The target is the phosphotransferase system EIIB component type 2/3 domain-containing protein from Erysipelotrichaceae.

Target sequence: MKTIEIRFVCMGGVHATIFKEKLQSLMKDKERCIIKMCSPQDVIPCDLIVLLPMLAYRKKDLEKFVRKNEYIIPLDHYIYSSLQPDLFLSNLEILVDDILHSALT

Starting nanobody, the first reference, numbered straight along the chain: QVQLQESGGGLVQAGDSLRLSCTTSGSTFSSYIMGWFRQAPGEEREFGASILNGGITVYADSVKGRFTISRDNAKNTVYLQMNSLKAEDTAVYYCAALSGSRLREVEAYDYWGQGTQVTVSS

Predicted starting complex, target first:
Amino acid sequence: MKTIEIRFVCMGGVHATIFKEKLQSLMKDKERCIIKMCSPQDVIPCDLIVLLPMLAYRKKDLEKFVRKNEYIIPLDHYIYSSLQPDLFLSNLEILVDDILHSALT
Amino acid sequence: QVQLQESGGGLVQAGDSLRLSCTTSGSTFSSYIMGWFRQAPGEEREFGASILNGGITVYADSVKGRFTISRDNAKNTVYLQMNSLKAEDTAVYYCAALSGSRLREVEAYDYWGQGTQVTVSS
């Protein structure tokens, strides 16, 4: 069984931690998806990157850590600031599914 | 029940641009993943591009960088901007709507338009 490694790229802090924990708890494939927080300079190869809005400018230099550009997603500012990860969740789960189906070919 | 209507196809020269549109009937457009597929003569229908209801876009490698998918939820319309067209892009282009998650798979899409012909001459 393949585990999907998701990097939540942030500068740390309570707001980022709360958002990441809520997002992780809502995912339907919780045991197959591991979300880990890291700073931009500590990113290592992974399946998908979620990038905080203020770090959106780092998208280009972090693309090398994911297999396809669509697997690096700048988080919408309103969704992040309002702590409503459920508004993002359906798109994230669709991309996770896309990664899993690509691996089976 | 969703009805899809493509428009904007035609005959163009290699190197030209063309913009396809697809309008949907119904108030649930914003909840669907929308996709563009194409079928060249003698070939199977293949994935071109899709746009998720949150605006994330996914492309086939053969069109990435040249084609841009976009959506306007207020107008119930999805667009395909096709730049730097090649003879190999000649096909019938189909708009499709997906309520599921397997966005690259023809069989996964629930609703289809009738298609619009795009012909690229050299």

Everything below, the structures as much as the effects of each swap, comes out of computer models, and nobody has yet checked any of it at the bench.

Step 1 put glutamate in place of Arg102, in the nanobody's CDR3 loop. The swap was predicted to be very harmful, so the reference stayed as it was. Arg102 had been resting against the target's His101. With glutamate there, the model no longer settled on one way of docking. A likely reason is charge: the target has two acids close by, Asp97 and Asp98, and a negative side chain would be poorly placed beside them.

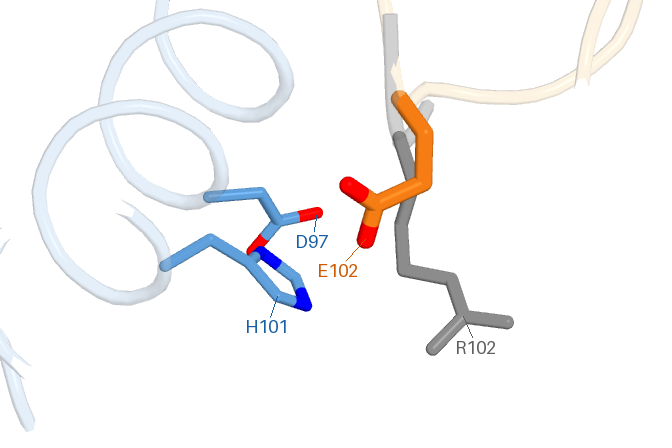
Glutamate (orange) in place of the nanobody's Arg102 (gray), with the target's Asp97 and His101 in blue. Throughout, dashed lines are the polar contacts of just the one model drawn; the text counts only contacts that most of the models share.

Step 2 made two swaps in CDR2: lysine in place of Gly54 and isoleucine in place of Val58. Together they scored level with the reference and were not carried forward. Gly54 had only brushed the target's Asn91, while Lys54 lay against it. Val58 had sat on Glu70, and Ile58 reached Tyr71 and Leu95 as well. Nearby, the backbone of Tyr59 gained a hydrogen bond to Glu70, Asp61 a salt bridge with the target's Lys68, and Lys64 a hydrogen bond to the backbone of that same lysine. The contacts don't explain why so many additions brought no predicted gain.

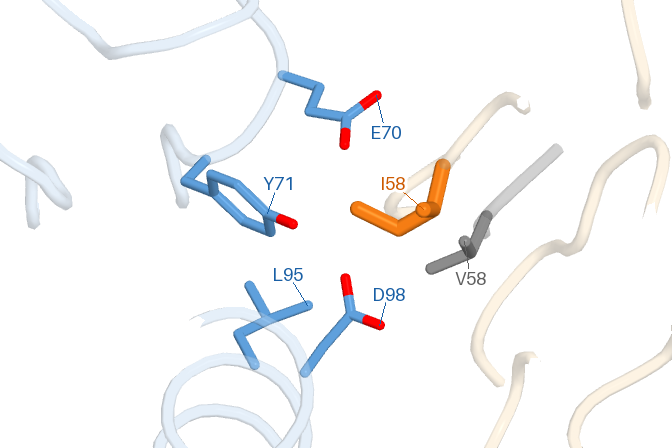
Isoleucine in place of the nanobody's Val58, with the target's Glu70, Tyr71, Leu95 and Asp98.

Step 3 tried lysine in place of Leu103, in the middle of CDR3. It scored far below the reference and was dropped. Leu103 had made only light contact with the target's Ile94 and Asp98, yet with lysine the model lost any clear idea of how the two proteins fit together. Lysine could in principle have suited Asp98, so the likelier problem is a charged group placed next to the greasy Ile94.

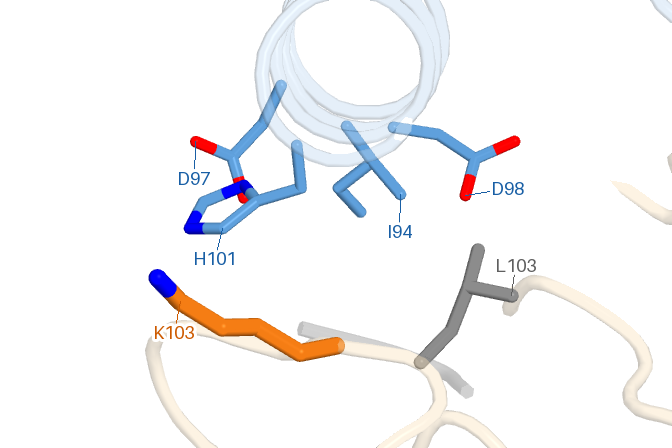
Lysine in place of the nanobody's Leu103, laid onto the earlier design's pose, with the target's Ile94, Asp97, Asp98 and His101.

Step 4 returned to the same position with alanine in place of Leu103. Predicted affinity again fell by a large margin, and the reference was kept. Alanine is uncharged, so charge can't be the whole story here. It is also much smaller than leucine, and the light touches on Ile94 and Asp98 were replaced by a docking the model could not pin down. Taken with step 3, this suggests that the site needs a side chain both greasy and sizeable.

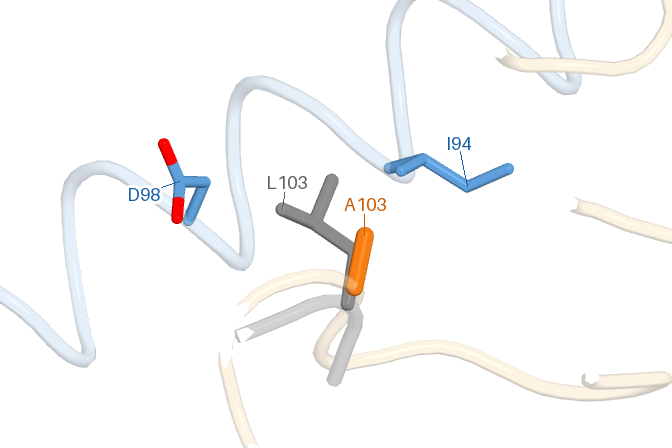
Alanine in place of the nanobody's Leu103, laid onto the earlier design's pose, with the target's Ile94 and Asp98.

Step 5 placed alanine in place of Glu105, further along CDR3. The result was expected to be a stronger binder, and it became the new reference. Glu105 had only grazed the target's His101, and Ala105 had no lasting contact at all. Arg102 even lost its packing on His101. The gain therefore doesn't come from any contact the model shows. One possible reason is that removing a negative charge eased repulsion from the acids in this part of the target, such as Asp97 and Asp98.

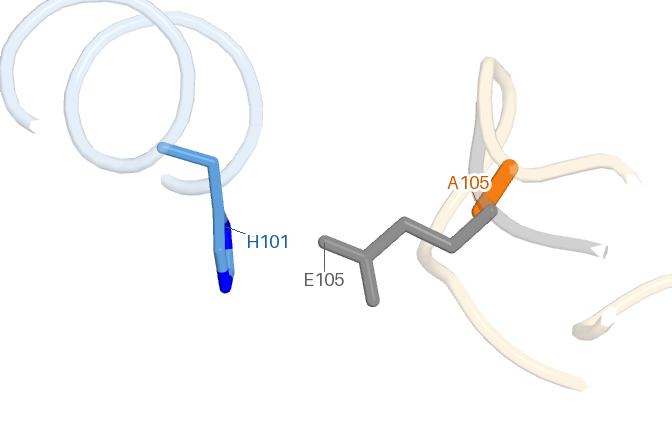
Alanine in place of the nanobody's Glu105, with the target's His101.

Step 6 put threonine in place of Arg102. This scored below the reference, which was left unchanged. Arg102 had no lasting partner on the target in this reference, so there was no clear contact to lose, but the docking still became uncertain. Threonine is shorter than arginine and has no positive charge. Either loss could matter beside an acidic surface, though the contacts alone don't settle it.

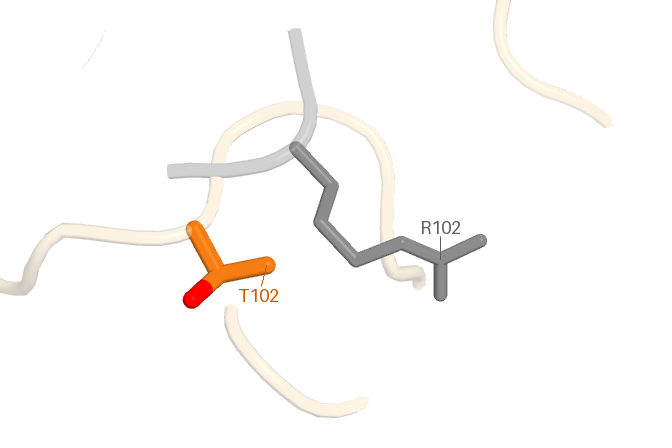
Threonine in place of the nanobody's Arg102, with no target residue close enough to be drawn.

Step 7 was serine in place of Asn53, in CDR2. The swap was predicted to be harmless, neither better nor worse, and the reference stood. Asn53 had made a hydrogen bond to the target's Asn91, whereas Ser53 only skimmed that residue. Serine is polar too, but shorter. The bond that went missing seems to have been worth little in the model.

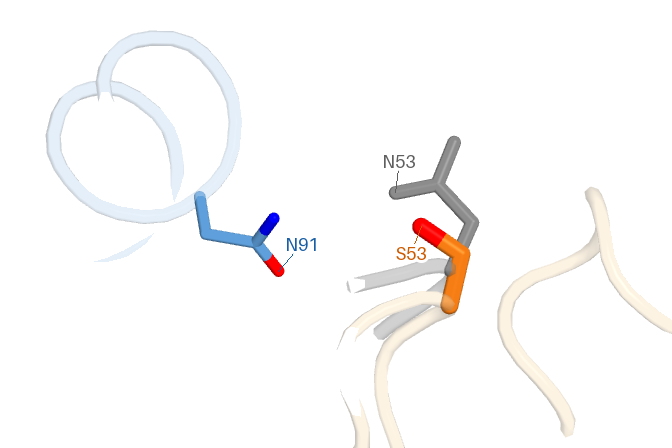
Serine in place of the nanobody's Asn53, with the target's Asn91.

Step 8 tried serine in place of Thr28, in CDR1. Predicted affinity hardly moved, and the swap was not kept. Neither side chain had a lasting contact with the target, and the two are chemically alike, both small and carrying a hydroxyl. Arg102 settled back against His101 in this model, but that brought no visible benefit.

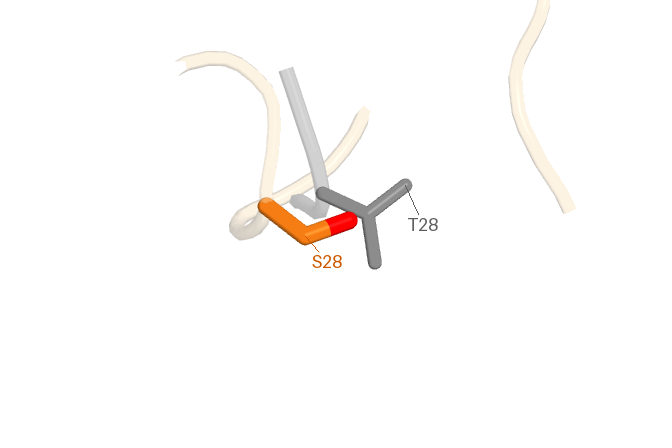
Serine in place of the nanobody's Thr28, with no target residue close enough to be drawn.

Step 9 put alanine in place of Ile33, also in CDR1. It scored about the same as the reference, which was retained. Ile33 had packed against the target's Ile94, and Ala33 was too short to keep a lasting contact. Meanwhile Leu52 picked up Leu95, Leu103 packed on Ile94, and Arg102 formed a hydrogen bond to His101. Those neighbors may have made up for the lost greasy contact.

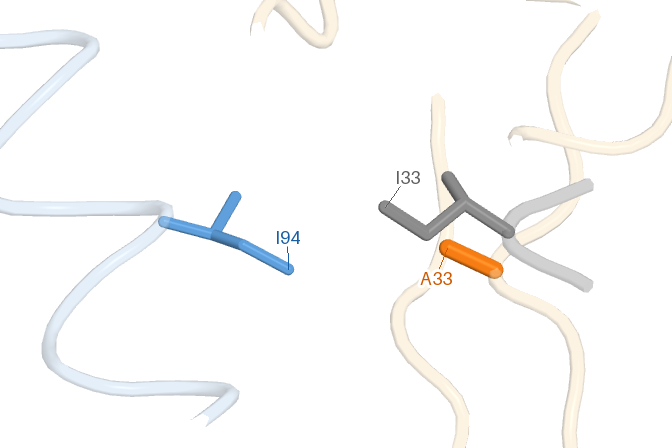
Alanine in place of the nanobody's Ile33, with the target's Ile94.

Step 10 was asparagine in place of Arg104, in CDR3. This was expected to be a much weaker binder, and the reference remained in place. Arg104 had been busy, with a salt bridge to the target's Asp98, packing on that same residue and a hydrogen bond to Tyr71. With asparagine the model found no docking it could stand behind. Asparagine is polar but shorter and uncharged, so it can't form a salt bridge with Asp98, which is probably a large part of the loss.

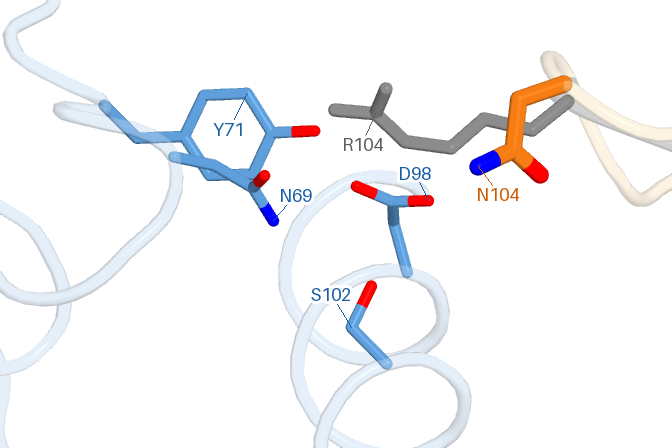
Asparagine in place of the nanobody's Arg104, laid onto the earlier design's pose, with the target's Asn69, Tyr71, Asp98 and Ser102.

Step 11 put arginine in place of Ile56, in CDR2. Predicted affinity dropped sharply, and the swap was discarded. Ile56 had nestled among the target's Ile73, Asn91 and Leu95. After the swap, the predicted docking fell apart. A long, charged side chain is a poor match for a pocket lined partly by isoleucine and leucine, which is the likeliest reason.

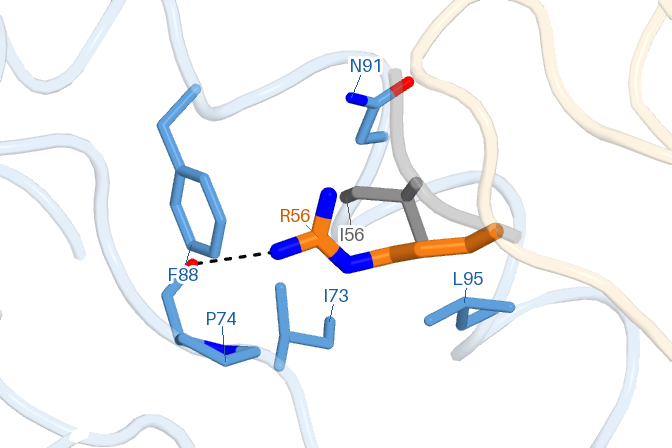
Arginine in place of the nanobody's Ile56, with the target's Ile73, Pro74, Phe88, Asn91 and Leu95.

Step 12 placed leucine in place of Gly54, in CDR2. The swap was predicted to be helpful, and the design carrying it became the reference. Gly54 had offered only a backbone hydrogen bond to the target's Asn91. Leu54 kept that bond and added a side chain that packed on Ile79, Phe88 and Asn91, while Leu52 next door gained contact with Leu95. Covering greasy residues such as Ile79 and Phe88 with another greasy side chain is a plausible source of the gain.

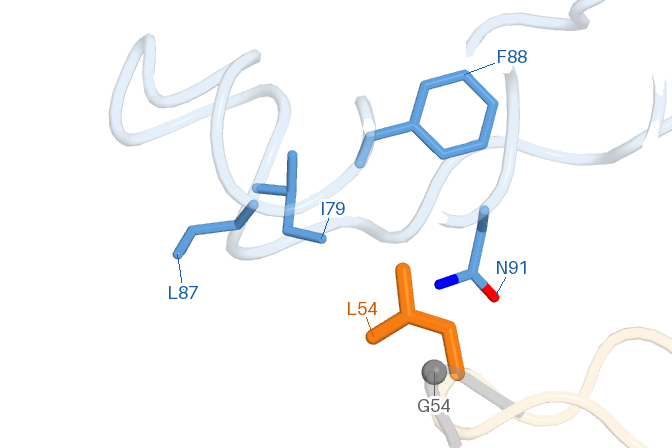
Leucine in place of the nanobody's Gly54, with the target's Ile79, Leu87, Phe88 and Asn91.

Step 13 combined valine in place of Thr57, in CDR2, with serine in place of Arg102, in CDR3. The pair scored below the reference and went no further. Position 57 touched the target's Glu70 only lightly before and after. At position 102, arginine's packing on His101 gave way to a faint touch on Asp97 and His101. The contacts point toward the loss of arginine's length and charge, but the two swaps were not tested apart on this reference, so the blame can't be assigned firmly.

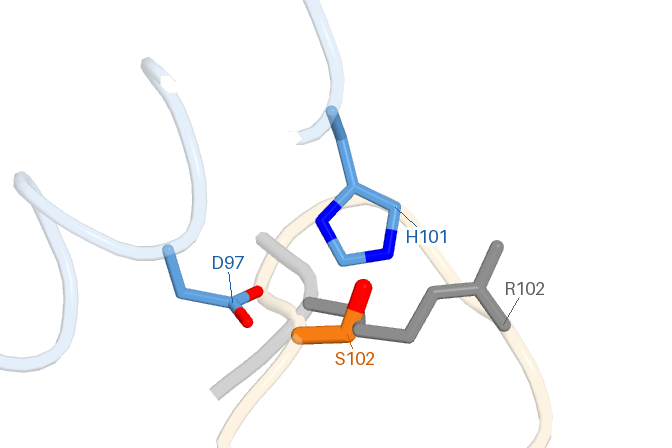
Serine in place of the nanobody's Arg102, with the target's Asp97 and His101.

Step 14 paired serine in place of Asn53, in CDR2, with leucine in place of Ser101, at the CDR3 end nearest Arg102. Predicted affinity increased, and both swaps were carried into a new reference. Ser53 held the hydrogen bond to the target's Asn91 that Asn53 had made. Ser101 had barely met Ile94 and Asp97, while Leu101 packed on both. Arg102 also gained two hydrogen bonds, one from its backbone to Asp97 and one to His101. Serine at 53 had made no difference by itself in step 7, which hints that Leu101 mattered more, but that was on an earlier reference and Leu101 was never tried alone.

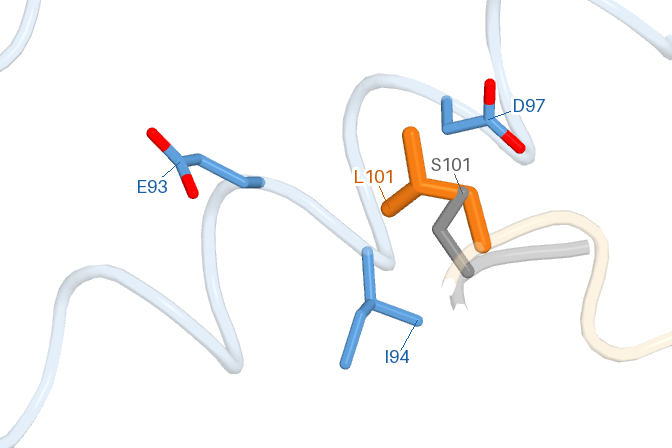
Leucine in place of the nanobody's Ser101, with the target's Glu93, Ile94 and Asp97.

Step 15 was serine in place of Ala108, late in CDR3. It was expected to be a weaker binder, so the reference held. Neither residue had a lasting contact with the target, so any effect must be indirect. Arg102 gained a salt bridge with Asp97 but lost its backbone hydrogen bond there, Leu52 came away from Ile94, and Leu103 from Asp98. The added hydroxyl may have disturbed the loop from within, though the contacts don't prove it.

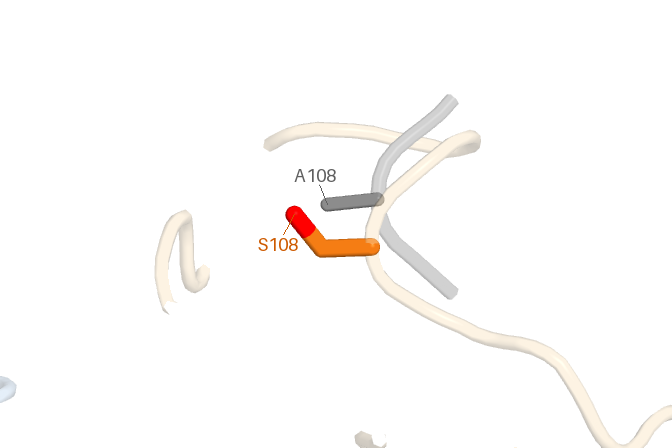
Serine in place of the nanobody's Ala108, with no target residue close enough to be drawn.

Step 16 brought together leucine in place of Ile56, in CDR2, and glutamine in place of Arg104, in CDR3. The double swap was predicted to be harmful and was left out of the reference. Leu56 still packed on the target's Ile73 and Asn91 but lost Leu95. Gln104 kept its packing on Asp98 and made a hydrogen bond to it, but the salt bridges from Arg104 to Glu70 and Asp98 were gone. Losing a positive charge between two acids is a reasonable suspect, yet the two swaps can't be separated here.

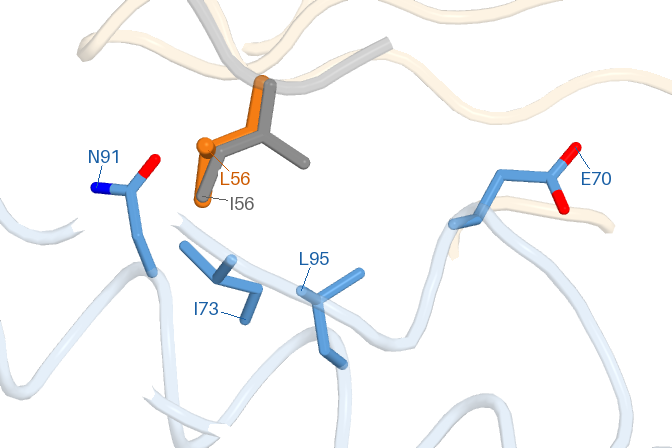
Leucine in place of the nanobody's Ile56, with the target's Glu70, Ile73, Asn91 and Leu95.

Step 17 put glutamine in place of Leu101. It came out even with the reference, which was not replaced. Gln101 packed on the target's Ile94 and Asp97 just as Leu101 had. Leu103 lost its contact with Ile94, and Arg104 its salt bridge with Glu70, without a visible cost. The two side chains are similar in size, so reach may count for more than greasiness at this position.

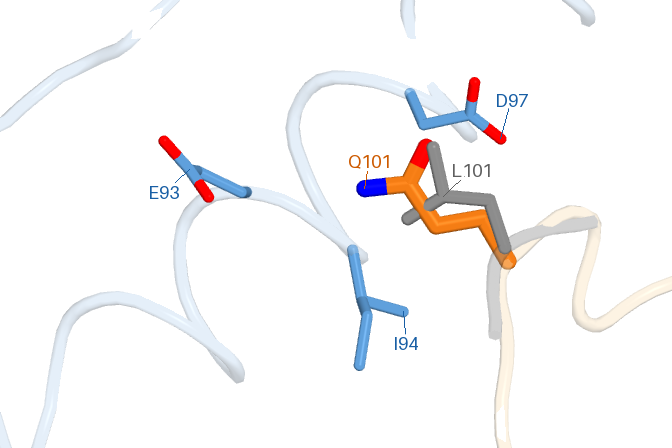
Glutamine in place of the nanobody's Leu101, with the target's Glu93, Ile94 and Asp97.

No further swaps were tried, so the overall best is the reference set in step 14, which carries Ser53, Leu54, Leu101 and Ala105 and is predicted to bind far more strongly than the starting nanobody.

Best design: QVQLQESGGGLVQAGDSLRLSCTTSGSTFSSYIMGWFRQAPGEEREFGASILSLGITVYADSVKGRFTISRDNAKNTVYLQMNSLKAEDTAVYYCAALSGLRLRAVEAYDYWGQGTQVTVSS

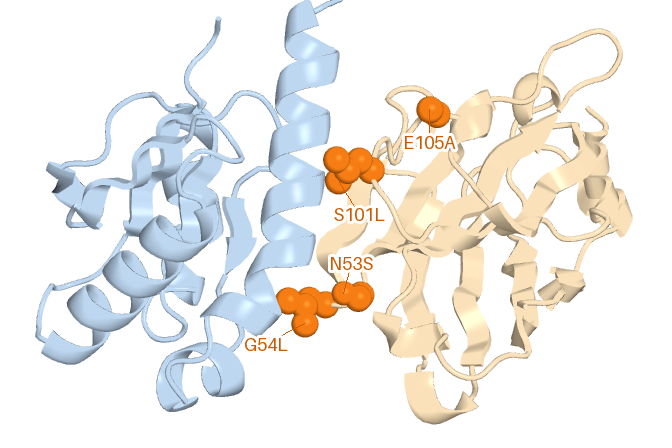
The whole complex, with the target in pale blue, the nanobody in pale orange, and the side chains that differ from the start as orange spheres.

So what does this target want from a binder? The predictions favor a greasy CDR2 set against the target's Ile73, Ile79, Phe88 and Leu95. Leucine suits position 54, and position 56 should stay greasy: arginine there was very costly, and leucine came out worse only alongside a second swap. Position 53 can be asparagine or serine, and position 33 tolerated a cut to alanine.

In CDR3, the predictions favor a sizeable greasy side chain at 103, where both lysine and alanine failed badly. They also favor arginine at 104, facing the target's Glu70 and Asp98, since asparagine was very costly and glutamine did poorly in a pair. Arginine is the better choice at 102 too: glutamate and threonine both hurt, as did serine in a pair. Position 101 seems to want reach, from leucine or glutamine.

The main thing to avoid is negative charge in CDR3 near the target's Asp97 and Asp98. Glutamate was harmful at 102, and removing it at 105 helped, though no contact explains that gain. Alanine at 108 is also best left alone, for reasons the contacts don't show.